# Designing a minibinder for the strand edges of a SufBD domain

An exposed β-strand offers a row of backbone amides and carbonyls that water already satisfies. A binder must replace that water with well-aligned hydrogen bonds while fitting its side chains among greasy, polar and charged neighbours. Here the strands belong to a SUF system FeS cluster assembly SufBD core domain-containing protein from Candidatus Roizmanbacteria.

Target sequence: MKPHFISINGKNNTVVLDKPGRYIIYFSNISGTISCRIEAENVEAYLVGLYDMHKSEKYVVHTEQIHISPHSFSDLFVLSVAQGSSSLAFSGLIRIEKNAQQSHAYQKNQNLILSNDAFVDSRPILEILADDVFCTHGSTSGPISKDQIQYLRMRGLSLKEAEEVSVEGFKQQVYDKLHTLGIDKYVGHK

Starting minibinder: MFSFSKNSRYWMEVRHRGSSFSIDQDGDKASATLRFANGDELELAFDPDVADEVVDLLTDIVFRAR

This is the structural model for those sequences.
Amino acid sequence: MKPHFISINGKNNTVVLDKPGRYIIYFSNISGTISCRIEAENVEAYLVGLYDMHKSEKYVVHTEQIHISPHSFSDLFVLSVAQGSSSLAFSGLIRIEKNAQQSHAYQKNQNLILSNDAFVDSRPILEILADDVFCTHGSTSGPISKDQIQYLRMRGLSLKEAEEVSVEGFKQQVYDKLHTLGIDKYVGHK
Amino acid sequence: MFSFSKNSRYWMEVRHRGSSFSIDQDGDKASATLRFANGDELELAFDPDVADEVVDLLTDIVFRAR
């Protein structure tokens, strides 16, 4: 499938999807609102966010997956790495209007927290006005696995090197997702 | 699926046809509030380890409430 790729770099972004197709909405290290309105059937909307945060960087992001037409799909994947004294406040709305029957809407938020001074606040809101829908949310936040760090250190890596390898492996999930969705070239890699 | 550290705050709300539930997890403490369309509320505390089961139960209740 040939996807439509949309990279977000502004503070207030409304994306209206009024034709069937696959749409990837990508954002990284921005604050603001990203509202995706699904106004056609047979839409596949993928919101993909990457927050690689260092020092005292702080981001506040609000996303909206708004299903207006029936028989469409949306999926949000937001991944963060919080180092130093950085923070992310993520809120995500899934709204399924009464007439948007047989909508599928999903959210997944994964946060890797590498410092006692870093913090992540996650607030999903699911407003489901229709009855015949599929909608879920998942969220995880935590440090790098102690077993993973110990394994890498036993292979000769310093603590810092083991953390760096683990962080890069964690972020690879975003690049792998984009590839699976049909994006042949990286965007936003750093 | 839900898994959280002490350096995070998690709030979730599901609304359906005038009823709703919310989950608030702050560190090791987790609570839920179920709100009915008539304004009645039920509040409960639970072990974060069973959060998935609590969310499933409250979801069933909210989608069955009239």
């Amino acid at each position: 499938m040939k996807p439509h790729f949309i990279s977000i770099n502004g503070k207030n972004n409304t994306v209206v999807l009024d034709k069937p197709g696959r749409y990837i909405i990508y954002f990284s290290n921005i604050s603001g609102t990203i509202s995706c309105r699904i106004e056609a059937e047979n839409v596949e909307a993928y919101l993909v966010g990457l927050y690689d945060m260092h020092k005292s960087e702080k981001y506040v992001v609000h996303t909206e997956q708004i299903h207006i037409s029936p028989h469409s799909f949306s999926d949000l994947f937001v991944l963060s790495v919080a180092q130093g004294s950085s923070s992310l406040a993520f809120s995500g709305l899934i709204r399924i209007e009464k007439n948007a029957q047989q909508s599928h809407a999903y959210q997944k938020n994964q946060n890797l927290i590498l410092s006692n001074d870093a913090f992540v606040d996650s607030r999903p809101i699911l407003e489901i006005l229709a009855d015949d829908v599929f909608c879920t949310h998942g969220s995880t936040s935590g440090p790098i696995s102690k077993d993973q760090i110990q394994y890498l250190r036993m292979r000769g890596l310093s603590l810092k090197e083991a953390e760096e390898v683990s962080v890069e492996g964690f972020k690879q999930q975003v690049y792998d997702k984009l590839h699976t969705l049909g994006i042949d070239k990286y965007v936003g890699h750093k | 699926m839900f898994s959280f550290s002490k350096n995070s705050r998690y709030w979730m709300e599901v609304r359906h046809r005038g009823s709703s539930f919310s989950i608030d997890q702050d560190g090791d403490k987790a609570s839920a509030t179920l709100r009915f369309a008539n304004g009645d509320e039920l509040e409960l505390a639970f072990d974060p380890d069973v959060a998935d089961e609590v969310v499933d139960l409250l979801t069933d209740i909210v989608f069955r409430a009239r």

All structures and outcomes here are computed predictions, and none has been tested experimentally.

The binder's first strand pairs with target Ser139 and Ser141, and its second runs along target Val120 to Ile128. Binder residues are numbered 1 to 66, and every higher number below belongs to the target. Each design is made from, and compared with, the best design so far.

## 1. N7R and Y10F

Binder Asn7 touches target Ile113 and Asn116 and hydrogen-bonds to the backbone of Asn116, Ala118 and Val120. Tyr10 lies against Pro124, His137 and Ser139. What do N7R and Y10F do?

The design scores level with the start, which is kept. Arg7 loses only the Ala118 bond, and Phe10 trades His137 for Ser122, so both replacements appear to preserve most of the fit.

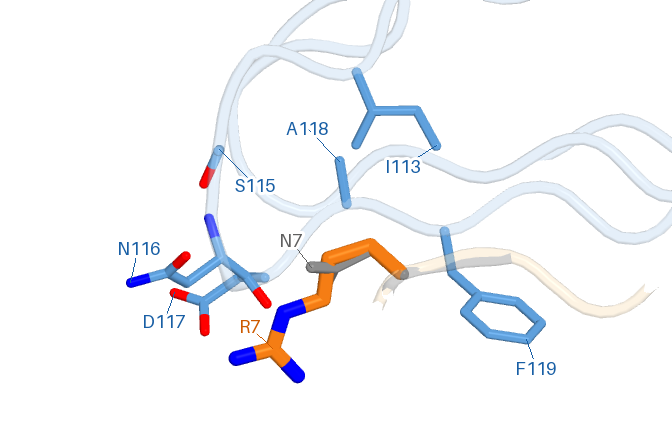
N7R near target Ile113, Asn116 and Ala118, with the old side chain gray, the new one orange and target residues blue. Dashes in these pictures mark polar contacts in a single prediction; the text follows the consensus of the predictions, so the two can differ.

## 2. E13T and T59E

Glu13 pairs through its backbone with Pro124 and Leu126, while Thr59, in the helix, has no lasting target contact. How do E13T and T59E fare?

They are expected to reduce affinity and are dropped. Thr13 keeps the pairing and Glu59 grazes His137, but Phe4 loses Ser139 and Ser5 loses its bond to Ser141. The local contacts do not explain these distant losses.

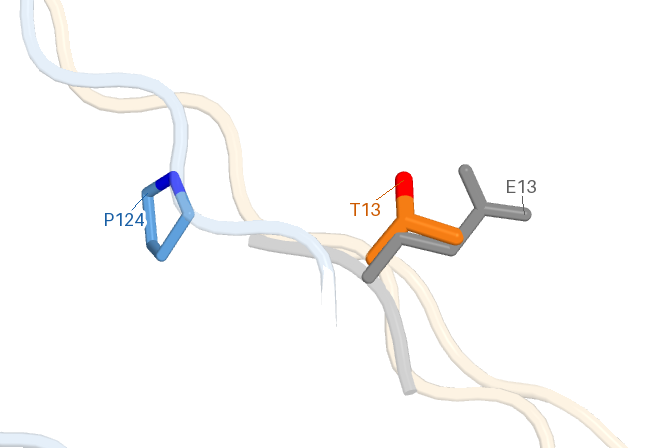
E13T beside target Pro124.

## 3. H16S and R17K

His16 hydrogen-bonds to Asp131 and the Ile128 backbone, and Arg17 forms a salt bridge with Asp131. What follows from H16S and R17K?

This design scores below the start and is set aside. Ser16 retains only the Ile128 bond, and Lys17 merely brushes Leu129. Losing Asp131 is the likely cost: serine is short, and lysine lacks arginine's flat, two-pronged fit to a carboxylate.

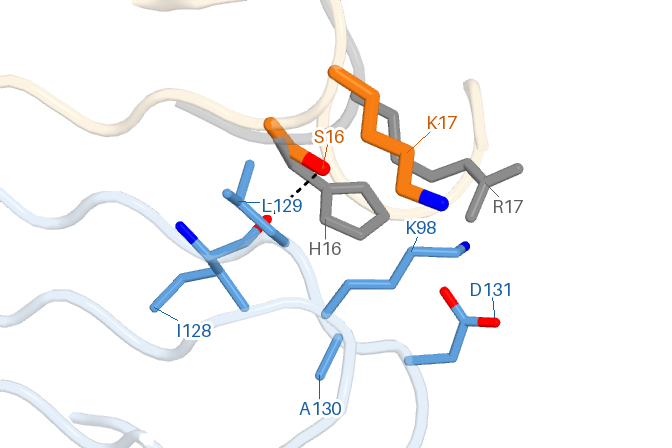
H16S and R17K near target Ile128, Leu129 and Asp131.

## 4. S3R and E13D

Ser3 pairs with Ser139 and Ser141 and rests against Thr140, while Glu13 pairs with Pro124 and Leu126. What happens with S3R and E13D?

The pair is expected to reduce affinity sharply and is discarded. No reliable binding arrangement emerges. Arginine may crowd Thr140, and aspartate is generally a poor strand former, but either could be responsible.

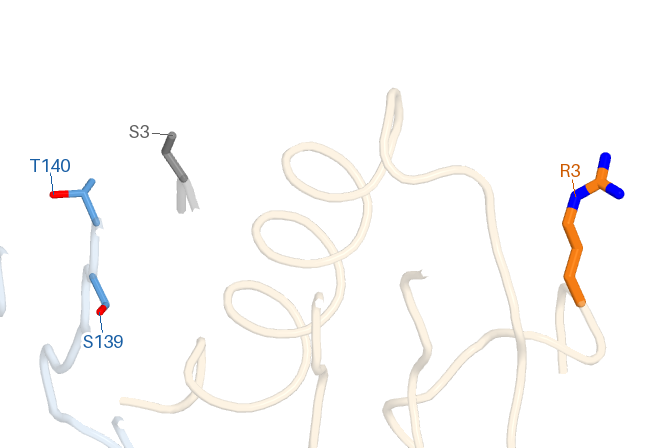
S3R overlaid on the earlier pose, beside target Ser139 and Thr140.

## 5. F4E and S8Q

Phe4 sits against Ser139, and Ser8 lightly contacts Ile113, Phe119, Val120 and Ser141. Where do F4E and S8Q leave the design?

It scores far below the start, which stays. The binder cannot be placed with confidence, so contacts offer no explanation. Exchanging an aromatic ring for a charge may unsettle the first strand.

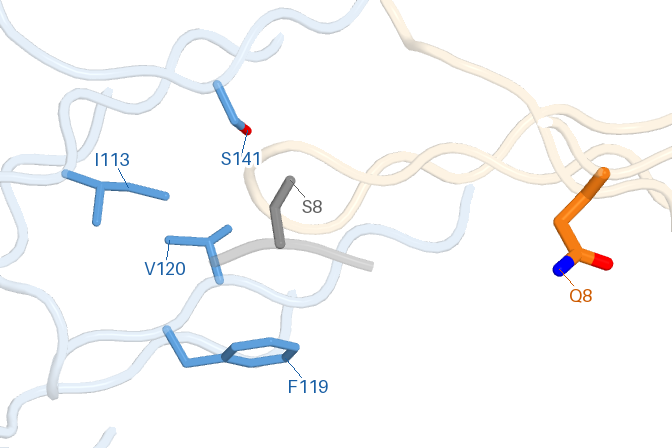
S8Q overlaid on the earlier pose, among target Ile113, Phe119, Val120 and Ser141.

## 6. S8N and R15N

Ser8 makes only glancing contacts, whereas Arg15 pairs with Leu126 and Ile128 and forms a salt bridge with Glu127. What is the effect of S8N and R15N?

A large reduction in affinity is expected, and neither is kept. The pose is uncertain. Asparagine cannot supply the salt bridge and tends to favor turns, so two of them could weaken this strand.

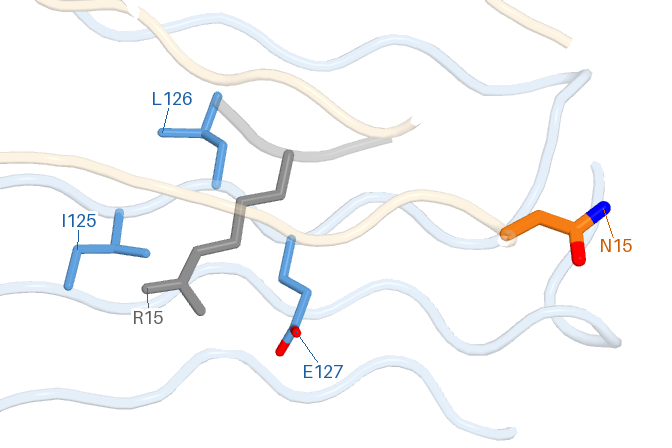
R15N overlaid on the earlier pose, near target Ile125, Leu126 and Glu127.

## 7. S3G, R9F, R15L and H16Y

Alongside their backbone bonds, Ser3 touches Thr140, Arg9 touches Phe119 and Asp121, and Arg15 engages Glu127. His16 bonds to Asp131. How do S3G, R9F, R15L and H16Y compare?

Together they score far below the start and are dropped. With no dependable pose, the cause is unclear, though glycine could loosen the first strand and leucine removes the charge facing Glu127.

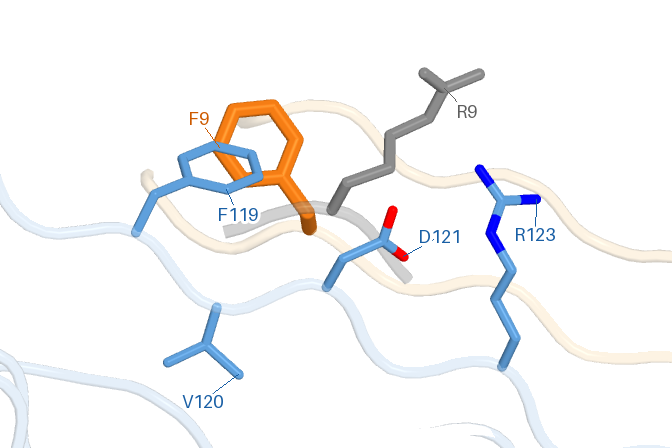
R9F overlaid on the earlier pose, near target Phe119, Asp121 and Arg123.

## 8. M1Q and F63I

Met1 makes a backbone bond to Ser139, and Phe63 reaches from the helix to Ile128. What do M1Q and F63I change?

Predicted affinity is essentially unchanged, so the start remains. Gln1 keeps the bond, which needs no particular side chain. Ile63 only skims Ile128, while Trp11 gains contact with Ile125, perhaps compensating.

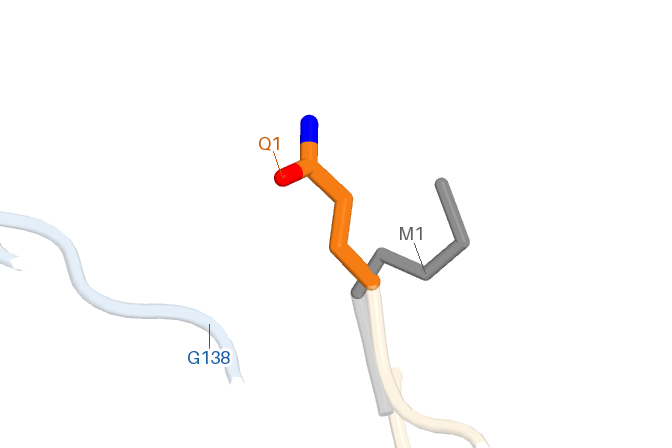
M1Q beside target Gly138.

## 9. F2Y, S3H, W11R and M12L

Phe2 grazes His137, Gly138 and Ser139, and Ser3 pairs with Ser139 and Ser141. Trp11 lies against Arg123, and Met12 against Pro124. What comes of F2Y, S3H, W11R and M12L?

The design scores above the start and becomes the best design so far. Tyr2 hydrogen-bonds to both the side chain and backbone of His137, and Leu12 touches His137 as well as Pro124. His3 keeps only the Ser141 bond, and Arg11 replaces Arg9 as the like charge near Arg123. The firmer hold on His137 plausibly drives the gain, although no mutation is isolated.

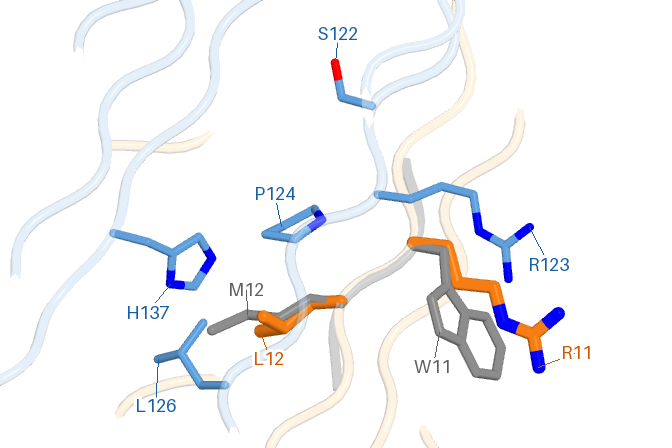
W11R and M12L near target Arg123, Pro124 and His137.

## 10. R17Q and V55A

Arg17 forms its salt bridge with Asp131, while helix residue Val55 has no consistent target contact. How does the binder respond to R17Q and V55A?

The mutations are expected to reduce affinity greatly and are discarded. No trustworthy pose remains. Losing the charge facing Asp131 would fit design 3, but alanine might also weaken the binder's own packing.

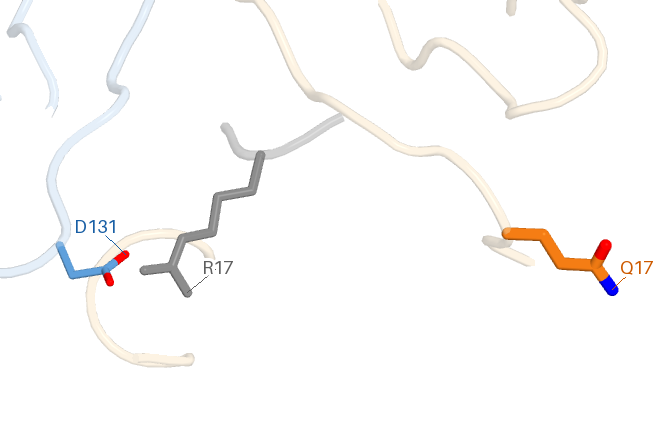
R17Q overlaid on the earlier pose, beside target Asp131.

## 11. Y2L, F4H, N7T and S8Q

Tyr2 holds His137, Phe4 touches Ser139, Asn7 bonds to the Asn116 and Ala118 backbone, and Ser8 brushes Ser141. What results from Y2L, F4H, N7T and S8Q?

The result scores below the best design so far and is not kept. Gln8 settles against Ser141, but Leu2 loses His137, His4 only grazes Asn116, and Thr7 loses both bonds to the target loop. The Ser5–Ser141 and His16–Asp131 bonds also disappear. These losses probably outweigh the added packing.

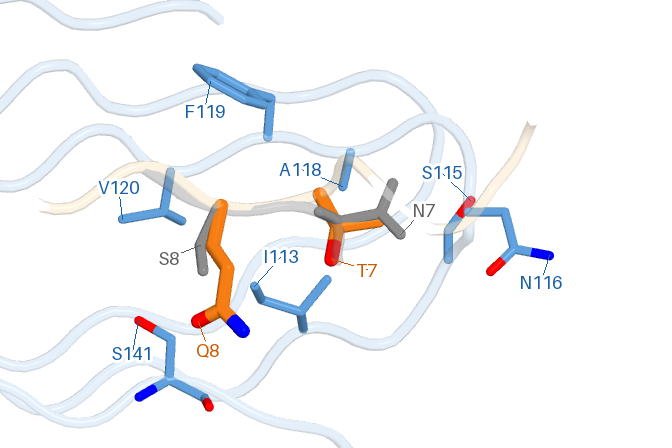
N7T and S8Q near target Ile113, Asn116, Ala118 and Ser141.

## 12. R9V, Y10V, V14P and H16N

Along the second strand, Arg9 touches Phe119, Tyr10 contacts Pro124, His137 and Ser139, Val14 meets Leu126, and His16 bonds to Asp131. What do R9V, Y10V, V14P and H16N do?

They score far below the best design so far and are dropped. The binder's position is unresolved. Proline is a natural suspect because it lacks an amide hydrogen and distorts strands, though the other mutations may contribute.

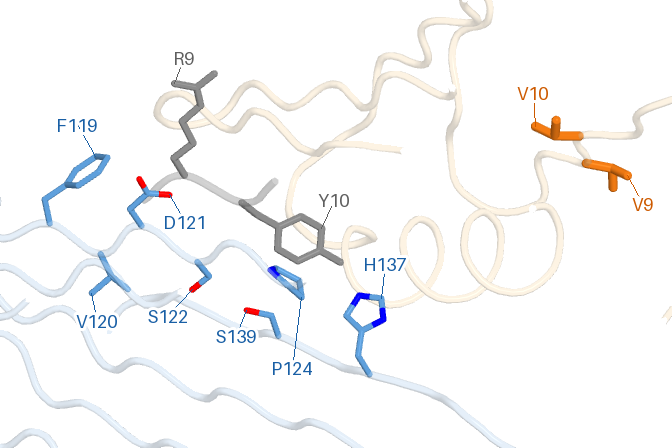
R9V and Y10V overlaid on the earlier pose, near target Phe119, Pro124 and His137.

## 13. H3S and Y10F

His3 pairs only with Ser141. Tyr10 rests on Pro124 and Ser139 and hydrogen-bonds to His137. How do H3S and Y10F fare?

They are expected to enhance affinity, and both are carried forward. Ser3 recovers the Ser139 bond and Thr140 contact, while Phe10 gives up His137 and gains Ser122. Since Y10F was part of a neutral pair in design 1, restored strand pairing is a plausible explanation, though not a proven one.

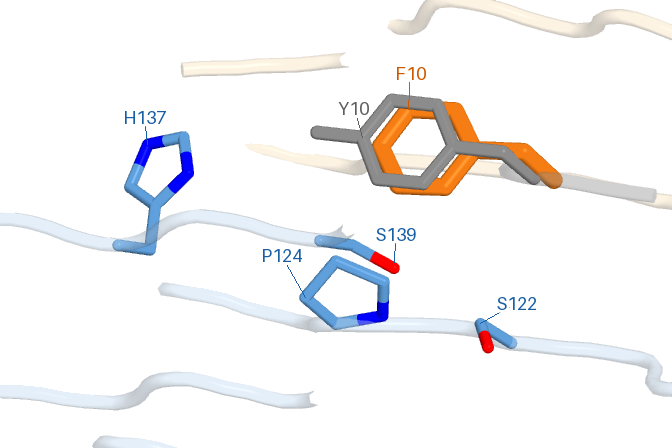
Y10F among target Ser122, Pro124, His137 and Ser139.

## 14. E13T and Q25I

Glu13 still pairs with Pro124 and Leu126, and Gln25, on the third strand, has no stable target contact. What happens with E13T and Q25I?

This design scores above its parent and becomes the best design so far. Thr13 keeps the pairing, Ile25 stays off the target, and Arg11 gains a salt bridge with Asp121. Both new residues are β-branched and may steady the sheet. E13T also appeared in the lower-scoring design 2, so the accompanying mutation or the surrounding sequence seems to matter.

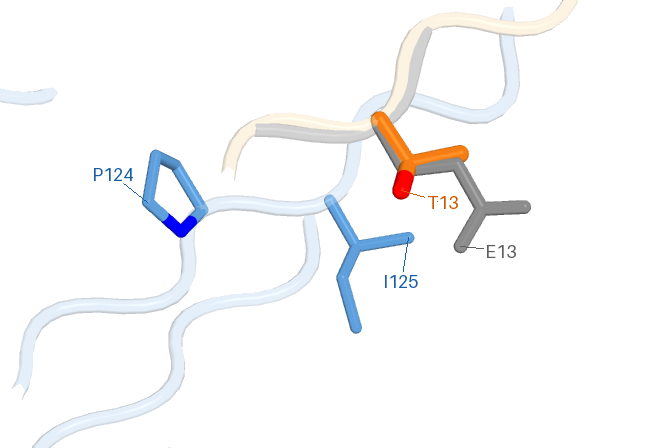
E13T beside target Pro124 and Ile125.

## 15. E41R and T59E

Neither Glu41, on the fifth strand, nor Thr59 keeps contact with the target. What is the effect of E41R and T59E?

The design scores about the same, and neither is adopted. Arg41 remains outside the interface, while Glu59 hydrogen-bonds to His137. That bond may only repay the cost of taking water from a carboxylate.

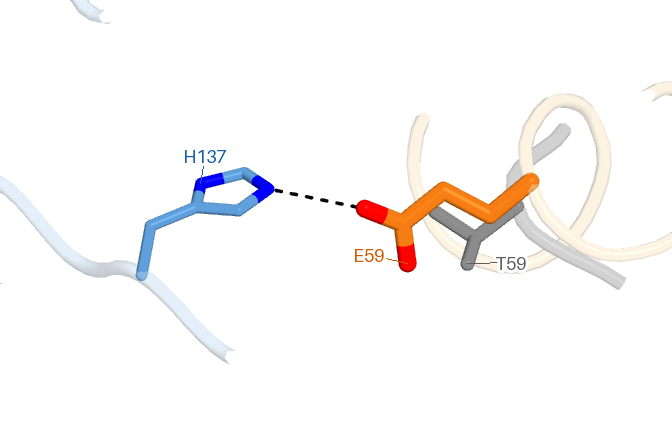
T59E beside target His137.

## 16. Y2R, S5L, R9Y and F63A

Tyr2 bonds to His137 and lies against it and Gly138. Ser5 pairs with Ser141, Arg9 touches Phe119, and Phe63 meets Ile128. What follows from Y2R, S5L, R9Y and F63A?

They are expected to reduce affinity substantially and are discarded. The binder shifts: Arg2 keeps only a His137 bond, Leu5 trades strand pairing for Ile113, Gly142 and Pro143, Tyr9 adds Asp121 and Arg123, and Ala63 loses Ile128. Met1 and Phe4 also leave Ser139, and Asn7 leaves Ile113. The new packing apparently cannot make up for a displaced first strand.

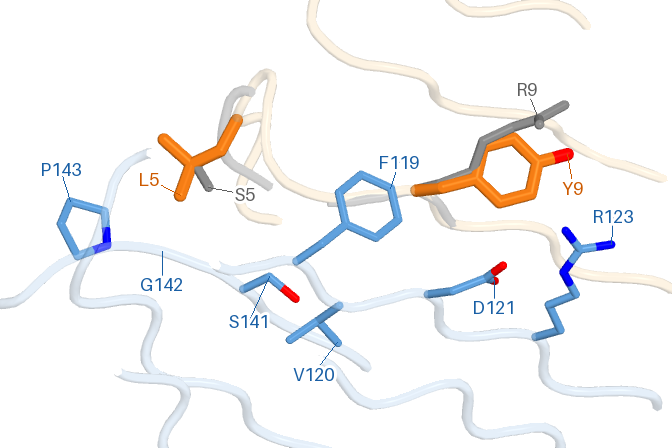
R9Y and S5L near target Phe119, Asp121, Arg123, Gly142 and Pro143.

## 17. N7E and V55L

Asn7 bonds to the backbone of Asn116 and Ala118, and Val55 just reaches His137. Where do N7E and V55L leave the design?

It scores below the best design so far and is set aside. Glu7 keeps its packing and Val120 pairing but loses both loop bonds, and Leu55 has no steady contact. Glutamate's side chain cannot donate hydrogen bonds to backbone carbonyls, which may explain why Arg7, a donor, kept one in design 1.

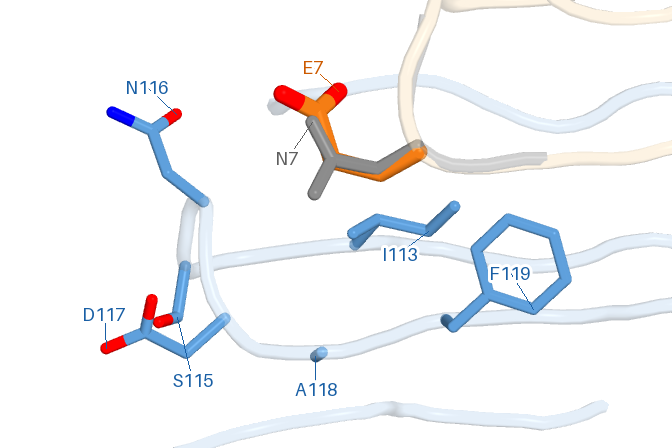
N7E near target Ile113, Asn116, Asp117 and Ala118.

## The resulting binder

Design 14 is the best overall. It carries F2Y, Y10F, W11R, M12L, E13T and Q25I, scores far above the start, and has a confidently predicted interface.

Final sequence: MYSFSKNSRFRLTVRHRGSSFSIDIDGDKASATLRFANGDELELAFDPDVADEVVDLLTDIVFRAR

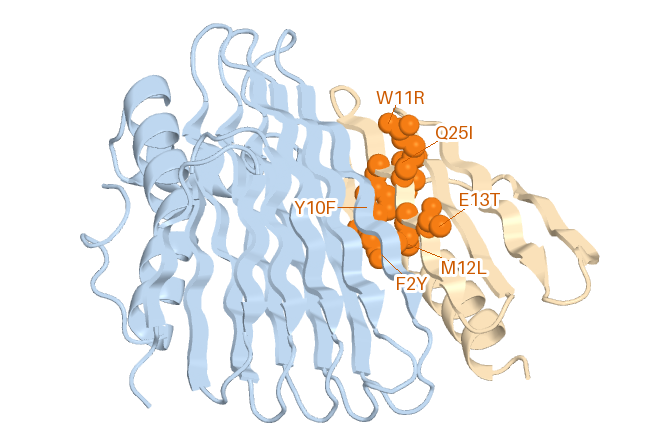
The final complex, with the target pale blue, the binder pale orange and side chains that differ from the start as orange spheres.

## What this target wants

The predictions favor two paired binder strands, one along target Ser139 to Ser141 and another along Val120 to Ile128. Because mutations came in groups, individual preferences are inferences.

Around the first strand, they favor small serines at binder positions 3 and 5, an aromatic Phe4, and Tyr2, whose ring and hydroxyl suit target His137. Position 7 appears to need a donor that reaches the target loop's backbone, as asparagine does.

Along the second strand, hydrophobic Phe10, Leu12 and Val14 cover target Pro124 and Leu126, with Phe63 meeting Ile128 from the helix. Strand-forming Thr13 and Ile25 may support the sheet. The target's acids take complementary partners: Arg11 for Asp121, Arg15 for Glu127, and His16, Arg17 and Arg66 for Asp131.

The predictions disfavor proline, glycine, aspartate or asparagine within the paired strands, removal of the partners of Glu127 and Asp131, and extra side-chain packing gained at the expense of backbone hydrogen bonds.